Our target was a C-type lysozyme inhibitor domain-containing protein: MTKPILAAVLATALLAPTASHAVETSLQIQLGAQSDFERRTMVYDCATEAPVTVTYINAAPNFLALVPIAEQPEPLIFVSLISGSGVRYASGQWIWWSKGAEASLYDATLGEDAEPVLACSEVNNTP

Our starting point was a minibinder of 63 residues: GTLNLTNTFIVADDMTEEELFEMMAERYTEELYERLGGRVSPEIRAQMYQQIAELVRRYFASQ

Structure prediction before any mutation:
């Protein structure tokens, strides 16, 4: 008399655990007319029908650029990257690269050898 | 006046700085507009993004 040993073959799905952390953050936003941020607005000639106005916000060690992108209802927010020459700012697929009085807009999906989508020069027309 | 916002995020070990920034920016932007509506100004947005960028930088510096 052989005892049937139920060998339950459990097909165990191996779920690789994704290591993660819970991070609590807080912001404190001043609602009055107080601003510690240095802001500069630059007007660029990009060979388009209208000049392109970019707002730079110095939030050291981080720098932001508000760059109008065609077909977007509001300027996109670009965040600075580490750069060897000039300052590169990124927002999704877009790269805004400022260097001296010149700036260029790149579409990163077009590859590293692609020409800029816009090639711009600062308009020296500050009051 | 001061507006305090607090959120907890689940951060995966392979998350990049840009991904964490975008995640925080999306969540805090939603809350900011919920709390302030039409009173959100460019200066208020700039404060928020600057503080998020600093939080992200500090997080990755601690890794």
């Amino acid at each position: 008399m052989t005892k049937p040993i139920l060998a339950a073959v459990l097909a165990t799905a191996l779920l690789a655990p994704t290591a993660s952390h819970a991070v609590e953050t807080s912001l404190q936003i001043q609602l009055g007319a107080q601003s510690d941020f240095e802001r500069r607005t630059m007007v660029y000639d990009c060979a388009t029908e209208a000049p392109v106005t970019v707002t730079y916000i110095n939030a050291a060690p981080n720098f932001l650029a508000l760059v109008p992108i065609a077909e977007q209802p509001e300027p996109l927010i670009f965040v600075s990257l580490i750069s060897g020459s000039g300052v590169r700012y990124a927002s999704g697929q877009w790269i805004w690269w400022s260097k001296g009085a010149e700036a260029s807009l790149y579409d990163a999906t077009l590859g590293e050898d692609a020409e800029p989508v816009l090639a711009c020069s600062e308009v020296n027309n500050t009051p | 006046g001061t507006l305090n916002l607090t959120n907890t995020f689940i951060v995966a070990d392979d998350m990049t700085e840009e991904e964490l920034f975008e995640m925080m920016a999306e969540r805090y932007t939603e809350e900011l507009y919920e709390r302030l509506g039409g009173r959100v100004s460019p200066e208020i947005r700039a404060q928020m993004y600057q503080q998020i960028a600093e939080l992200v930088r500090r997080y990755f510096a601690s890794q």

Let's begin with the site. The binder laid its strand alongside the target's stretch from A19 to L31, joined to it by a ladder of backbone hydrogen bonds. Its helices covered target V23, T25, L27 and I29, and the second helix also reached across to target F37, R39, P61 and I77. Every structure here was computed, and every verdict on binding was a prediction from a modelled interface, with nothing measured.

## Round 1: D13N, L36F, R57G and Y59N

The combination of D13N, L36F, R57G and Y59N was worth a look, because it hardly moved predicted binding from the start. In the binder's loop, N13 lost a hydrogen bond to target H21. In the helices, position 36 switched from target L31 to I77, G57 let go of target P61, and N59 only grazed target V23. New contacts, including a salt bridge from binder R35 to target E74, may have compensated. The starting design stayed.

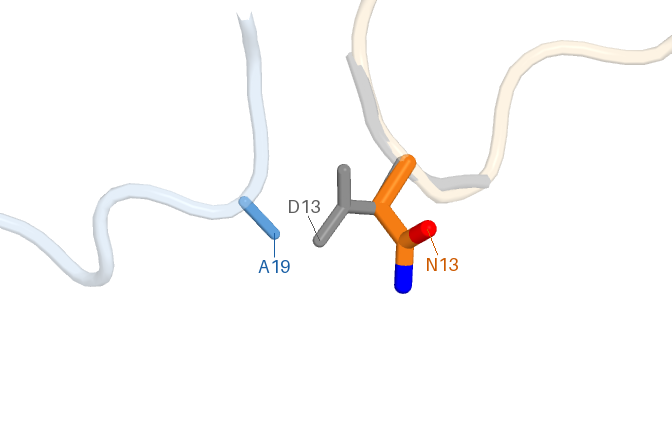
Here is D13N beside target A19, with the old binder laid onto the new pose, the old side chain gray, the new one orange and the target blue. Each close-up shows one of several predicted models, with close polar atoms joined by dashes; the discussion ignores those that don't recur across predictions.

## Round 2: L3V, N7D, Q50M and L55K

Next came L3V, N7D, Q50M and L55K, and against the best design so far the prediction was worse. Binder L3 and N7 had paired with the target strand, while Q50 had rested on target F37 and A59, and L55 on target T25. The variant could not be placed reliably. Two new charges near target T25 may have been costly, but no single edit could be blamed.

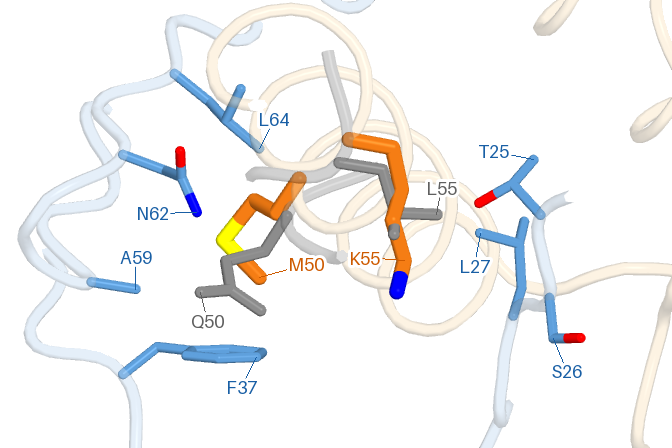
Q50M and L55K appear with target residues including T25, F37 and A59.

## Round 3: D13E

For D13E, compared with the best design so far, the predicted outcome was a wash. The longer acid kept its packing and backbone bond with target A19 but lost the hydrogen bond to target H21, which suggested that this bond contributed little.

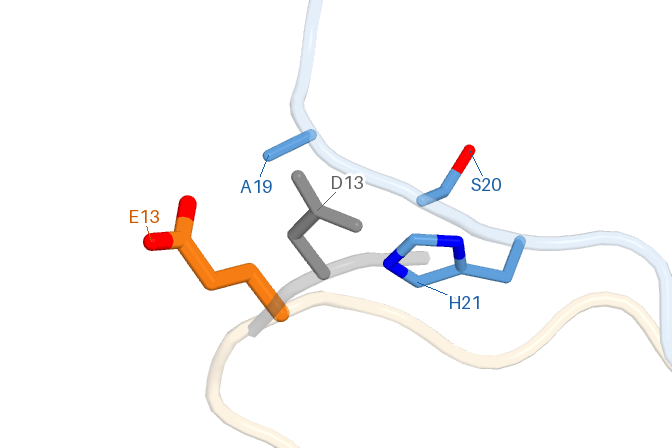
D13E is shown beside target A19, S20 and H21.

## Round 4: G1E

G1E deserved a look, because it left predicted binding where it was. At the binder's tip, glutamate kept glycine's backbone bond to target L31 and added packing against it. A contact at a chain end, where residues tend to be mobile, may be worth little.

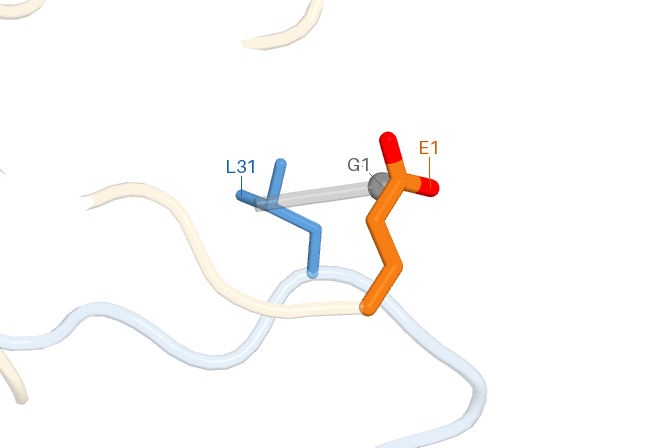
G1E sits beside target L31.

## Round 5: N4Y

We then had N4Y, computed to be equivalent to the best design so far. Binder N4, on the strand, had only brushed target L27 and Q28. The larger tyrosine lay against that Q28, but the extra contact brought no clear benefit, and the edit was not kept.

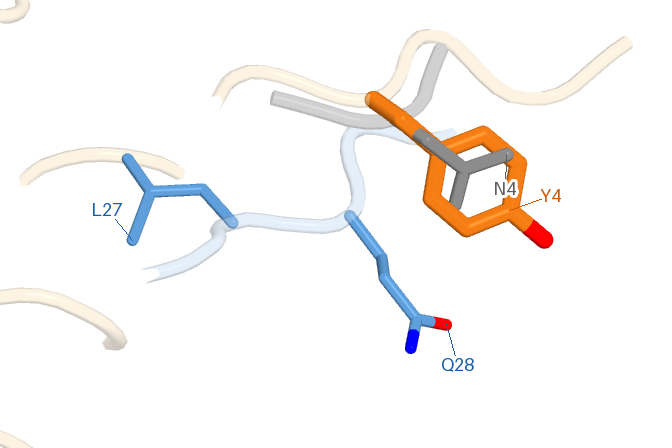
N4Y is drawn with target L27 and Q28.

## Round 6: Y28R

The predicted outcome for Y28R, relative to the best design so far, was a large loss. From the first helix, binder Y28 had hydrogen-bonded to both the backbone and side chain of target T25 while leaning on target L27. Arginine yielded no trustworthy pose. A flexible, charged chain probably could not replace a rigid ring that supplied both nonpolar surface and a well-placed hydroxyl.

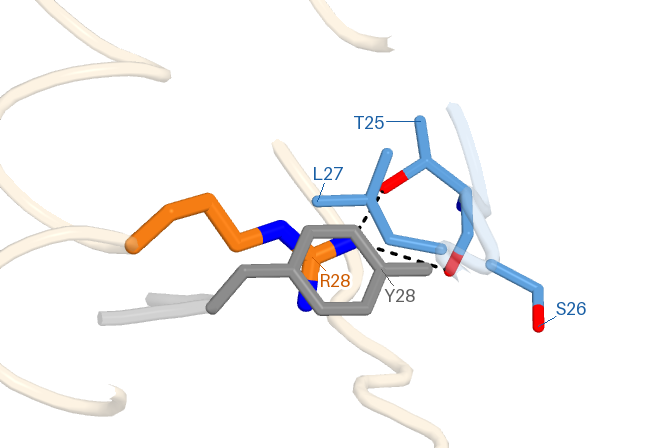
Y28R appears with target T25, S26 and L27.

## Round 7: L3Y, L5G, Q51L and R57A

L3Y, L5G, Q51L and R57A merited attention, because together they impaired predicted binding. Binder L3 and L5 had paired with target I29 and L27, Q51 had bonded to the backbone of target Q28, and R57 had touched target P61. Glycine tends to destabilize strands, and leucine's side chain cannot hydrogen-bond, but without a dependable pose these remained possible explanations.

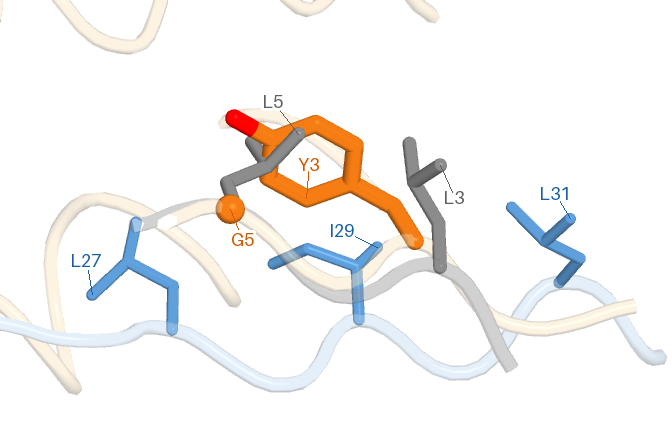
L3Y and L5G are shown near target L27, I29 and L31, with the variant laid onto the earlier design's pose.

## Round 8: N7W

With N7W, the prediction came back level with the best design so far. Tryptophan preserved this strand position's hydrogen bonds to target T25, although neighbouring binder T6 lost its contacts with target E24 and S26. The preserved bonds used the binder's backbone, which may explain why so different a side chain was tolerated.

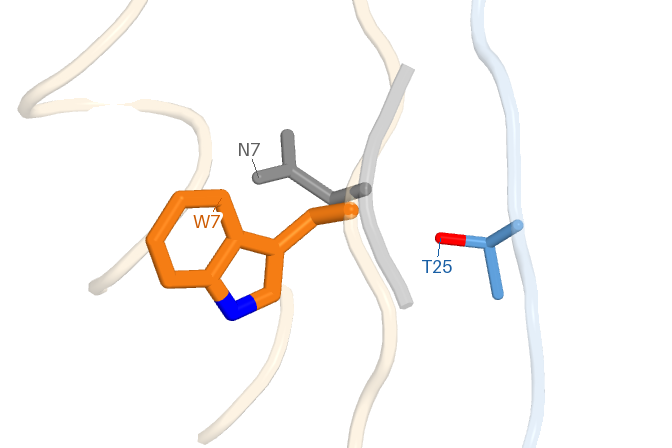
N7W is drawn beside target T25.

## Round 9: Q51K

For Q51K, set against the best design so far, the computed result was a draw. Lysine in the second helix kept glutamine's hydrogen bond to the backbone of target Q28. Both side chains can donate to a carbonyl, so they plausibly did the same job.

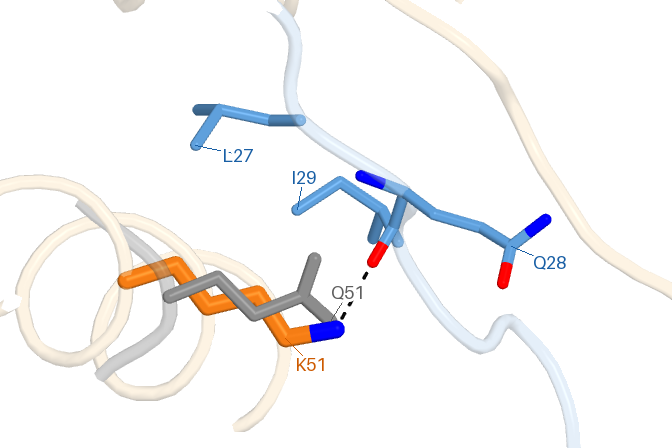
Q51K appears with target L27, Q28 and I29.

## Round 10: L5Y, L36I, E43K and L55K

L5Y, L36I, E43K and L55K were instructive, because as a group they weakened predicted binding. The three binder leucines had met target L27, L31 and T25, respectively, and E43 had formed a salt bridge with target R39. No reliable pose emerged. Lysine facing that arginine could have been repelled, though the charge reversal was never tested alone.

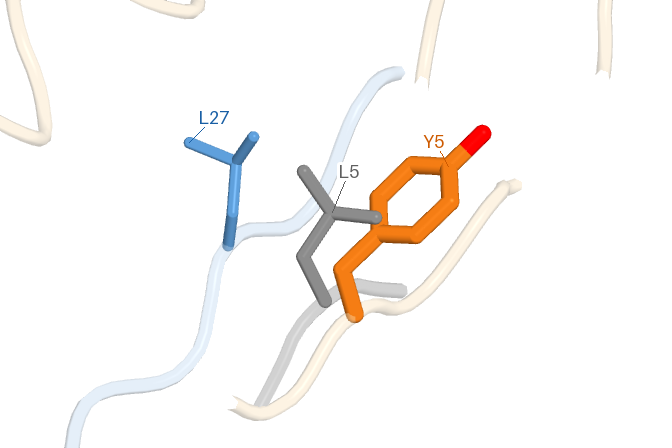
L5Y is shown next to target L27.

## Round 11: A12M

Then came A12M, predicted to match the best design so far. At the end of the binder's strand, alanine had skimmed target T18, A19 and S20. Methionine settled against that S20, while binder T6 lost its bond to target S26 and binder A53 left target N62, perhaps an even trade.

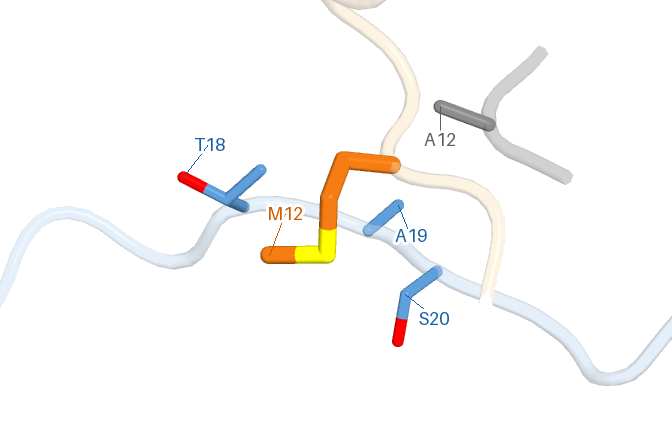
A12M is drawn with target T18, A19 and S20.

## Round 12: L3M

The expected effect of L3M, against the best design so far, was neither gain nor loss. Methionine retained the strand's backbone bond to target I29 and the packing on target L31, and added packing on I29. One greasy side chain apparently substituted for another. We still held the starting design.

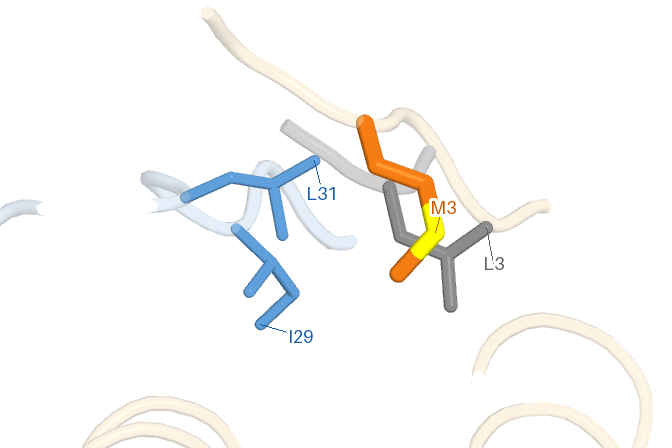
L3M appears beside target I29 and L31.

## Round 13: R45Y

R45Y was worth a look, because it improved predicted binding. In the second helix, arginine had scarcely reached target E74 and I77, whereas tyrosine rested against I77. An aromatic face probably suited that nonpolar side chain better. Other contacts shifted too: binder F21 and Y49 moved from target V79 and I77 to target N62, and binder Q50 bonded to the backbone of target A60. R45Y was carried forward.

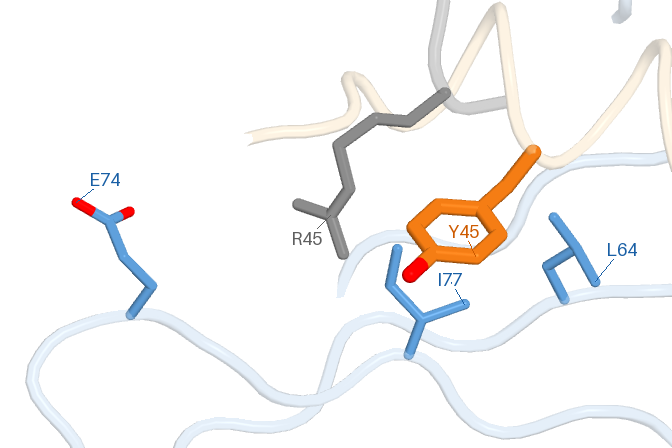
R45Y is shown with target L64, E74 and I77.

## Round 14: D13E

D13E returned, now on the design carrying Y45, and the prediction was equivalent. Aspartate already lacked its bond to target H21 in this model, and both acids made the same backbone bond and packing with target A19. The binder kept D13.

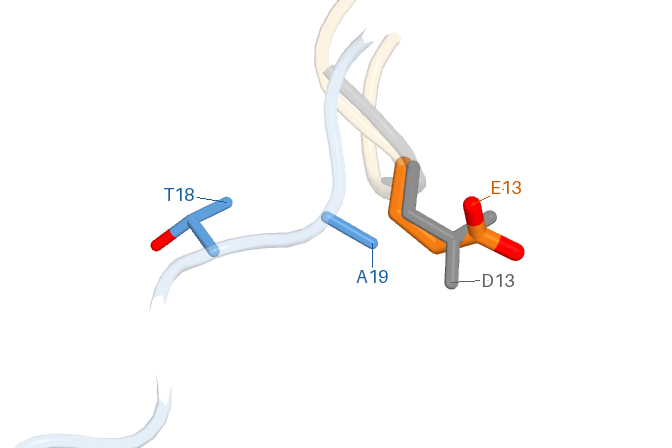
D13E is drawn beside target T18 and A19.

## Round 15: L5H

For L5H, with the best design so far as our reference, the predicted outcome was a loss. Binder L5 had paired with target L27 through its backbone, and the histidine variant had no convincing placement. Histidine could make that same bond, so the contacts did not explain the result. Perhaps leucine helped seat the strand against the binder's helices.

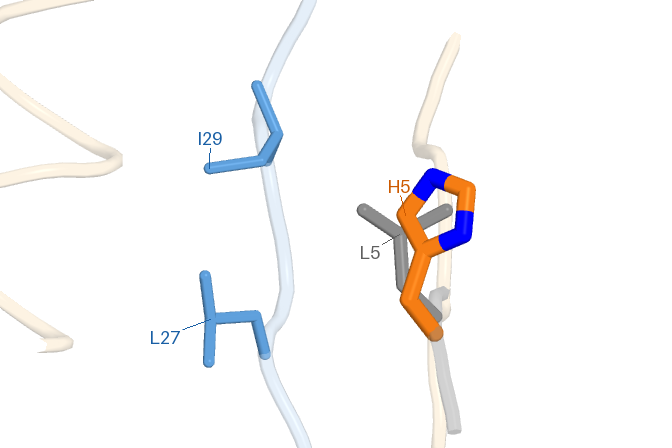
L5H appears with target L27 and I29.

## Round 16: Y59Q

Y59Q deserved attention, because it sharply reduced predicted binding. Near the end of the second helix, binder Y59 had covered target V23, and glutamine left the pose uncertain. You might blame the missing ring, but Y59N had been tolerated among the edits of round 1. The cost of losing tyrosine apparently depended on its replacement or on the surrounding sequence.

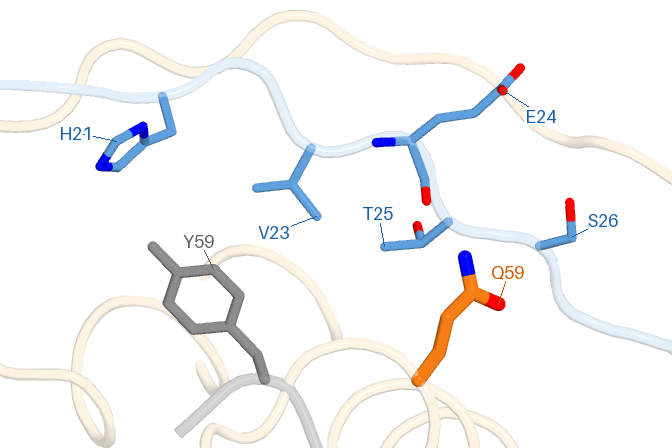
Y59Q is shown near target H21, V23 and T25, with the variant laid onto the earlier design's pose.

## Round 17: T2G, L5F, Q50F and A53M

With T2G, L5F, Q50F and A53M, the prediction was worse than for the best design so far. On the strand, G2 gave up packing on target Q28 and a hydrogen bond to target Q30, while F5 added contact with target I29. In the helix, F50 traded target F37 and the A60 backbone bond for A59 and N62, and M53 lost target P61. The new aromatic packing seemingly failed to repay those losses.

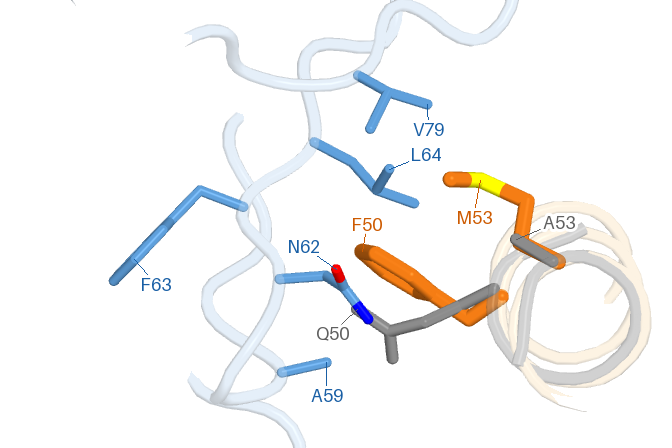
Q50F and A53M appear near target A59, N62 and L64, with the old binder laid onto the new pose.

## Round 18: I10L, E43D, A53P and L55Q

The predicted outcome for I10L, E43D, A53P and L55Q, compared with the best design so far, was a large gain. Binder E43 had by now only leaned on target S35; the shorter D43 also hydrogen-bonded to it and formed a salt bridge with target R39. Binder Q55 kept leucine's contact with target T25 and added a bond to the backbone of target S26. P53 touched target P61 as alanine had, while L10 eased away from target A22. The new polar bonds were a plausible cause, but the credit belonged to the set, and all four edits were kept.

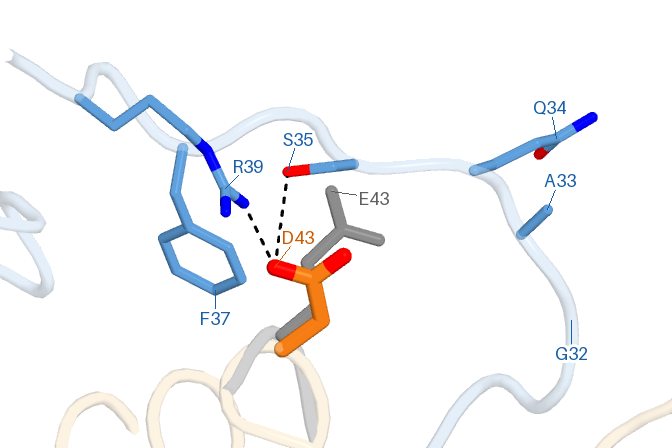
E43D is drawn with target residues including S35, F37 and R39.

## What this target wants

The best design overall carried I10L, E43D, R45Y, A53P and L55Q, and was predicted to bind far better than the start: GTLNLTNTFLVADDMTEEELFEMMAERYTEELYERLGGRVSPDIYAQMYQQIPEQVRRYFASQ

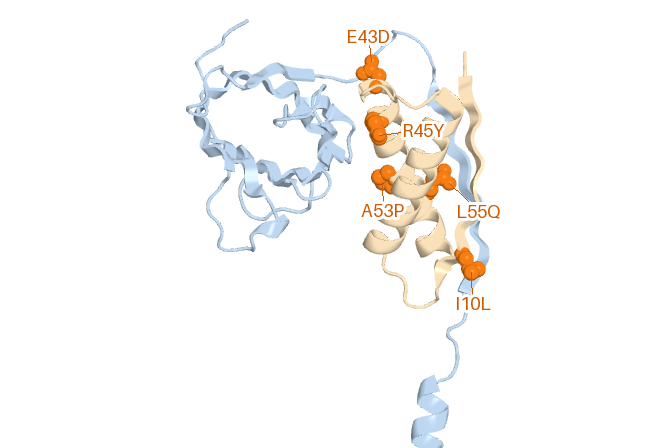
The whole final complex shows the target in pale blue, the binder in pale orange and the side chains that differ from the start as orange spheres.

So what should you take home? The predictions favored a binder strand paired along target A19 to L31, backed by helices covering the nonpolar side chains there. On the binder, they favored leucine at 5, tyrosine at 28 against target T25 and L27, and tyrosine at 45 against target I77. As a group with L10 and P53, they also favored a short acid at 43 facing target S35 and R39, and a neutral amide at 55 reaching the target's backbone.

Binder positions 1, 3, 4, 7, 12, 13 and 51 accepted the single edits tried without predicted benefit, so extra contact alone was not enough. The predictions argued against arginine at 28, histidine at 5 and glutamine at 59, where tyrosine over target V23 was the safer choice. Less firmly, because these edits came only in groups, they also discouraged glycine or aromatic rings at 5 and lysine at 43 or 55.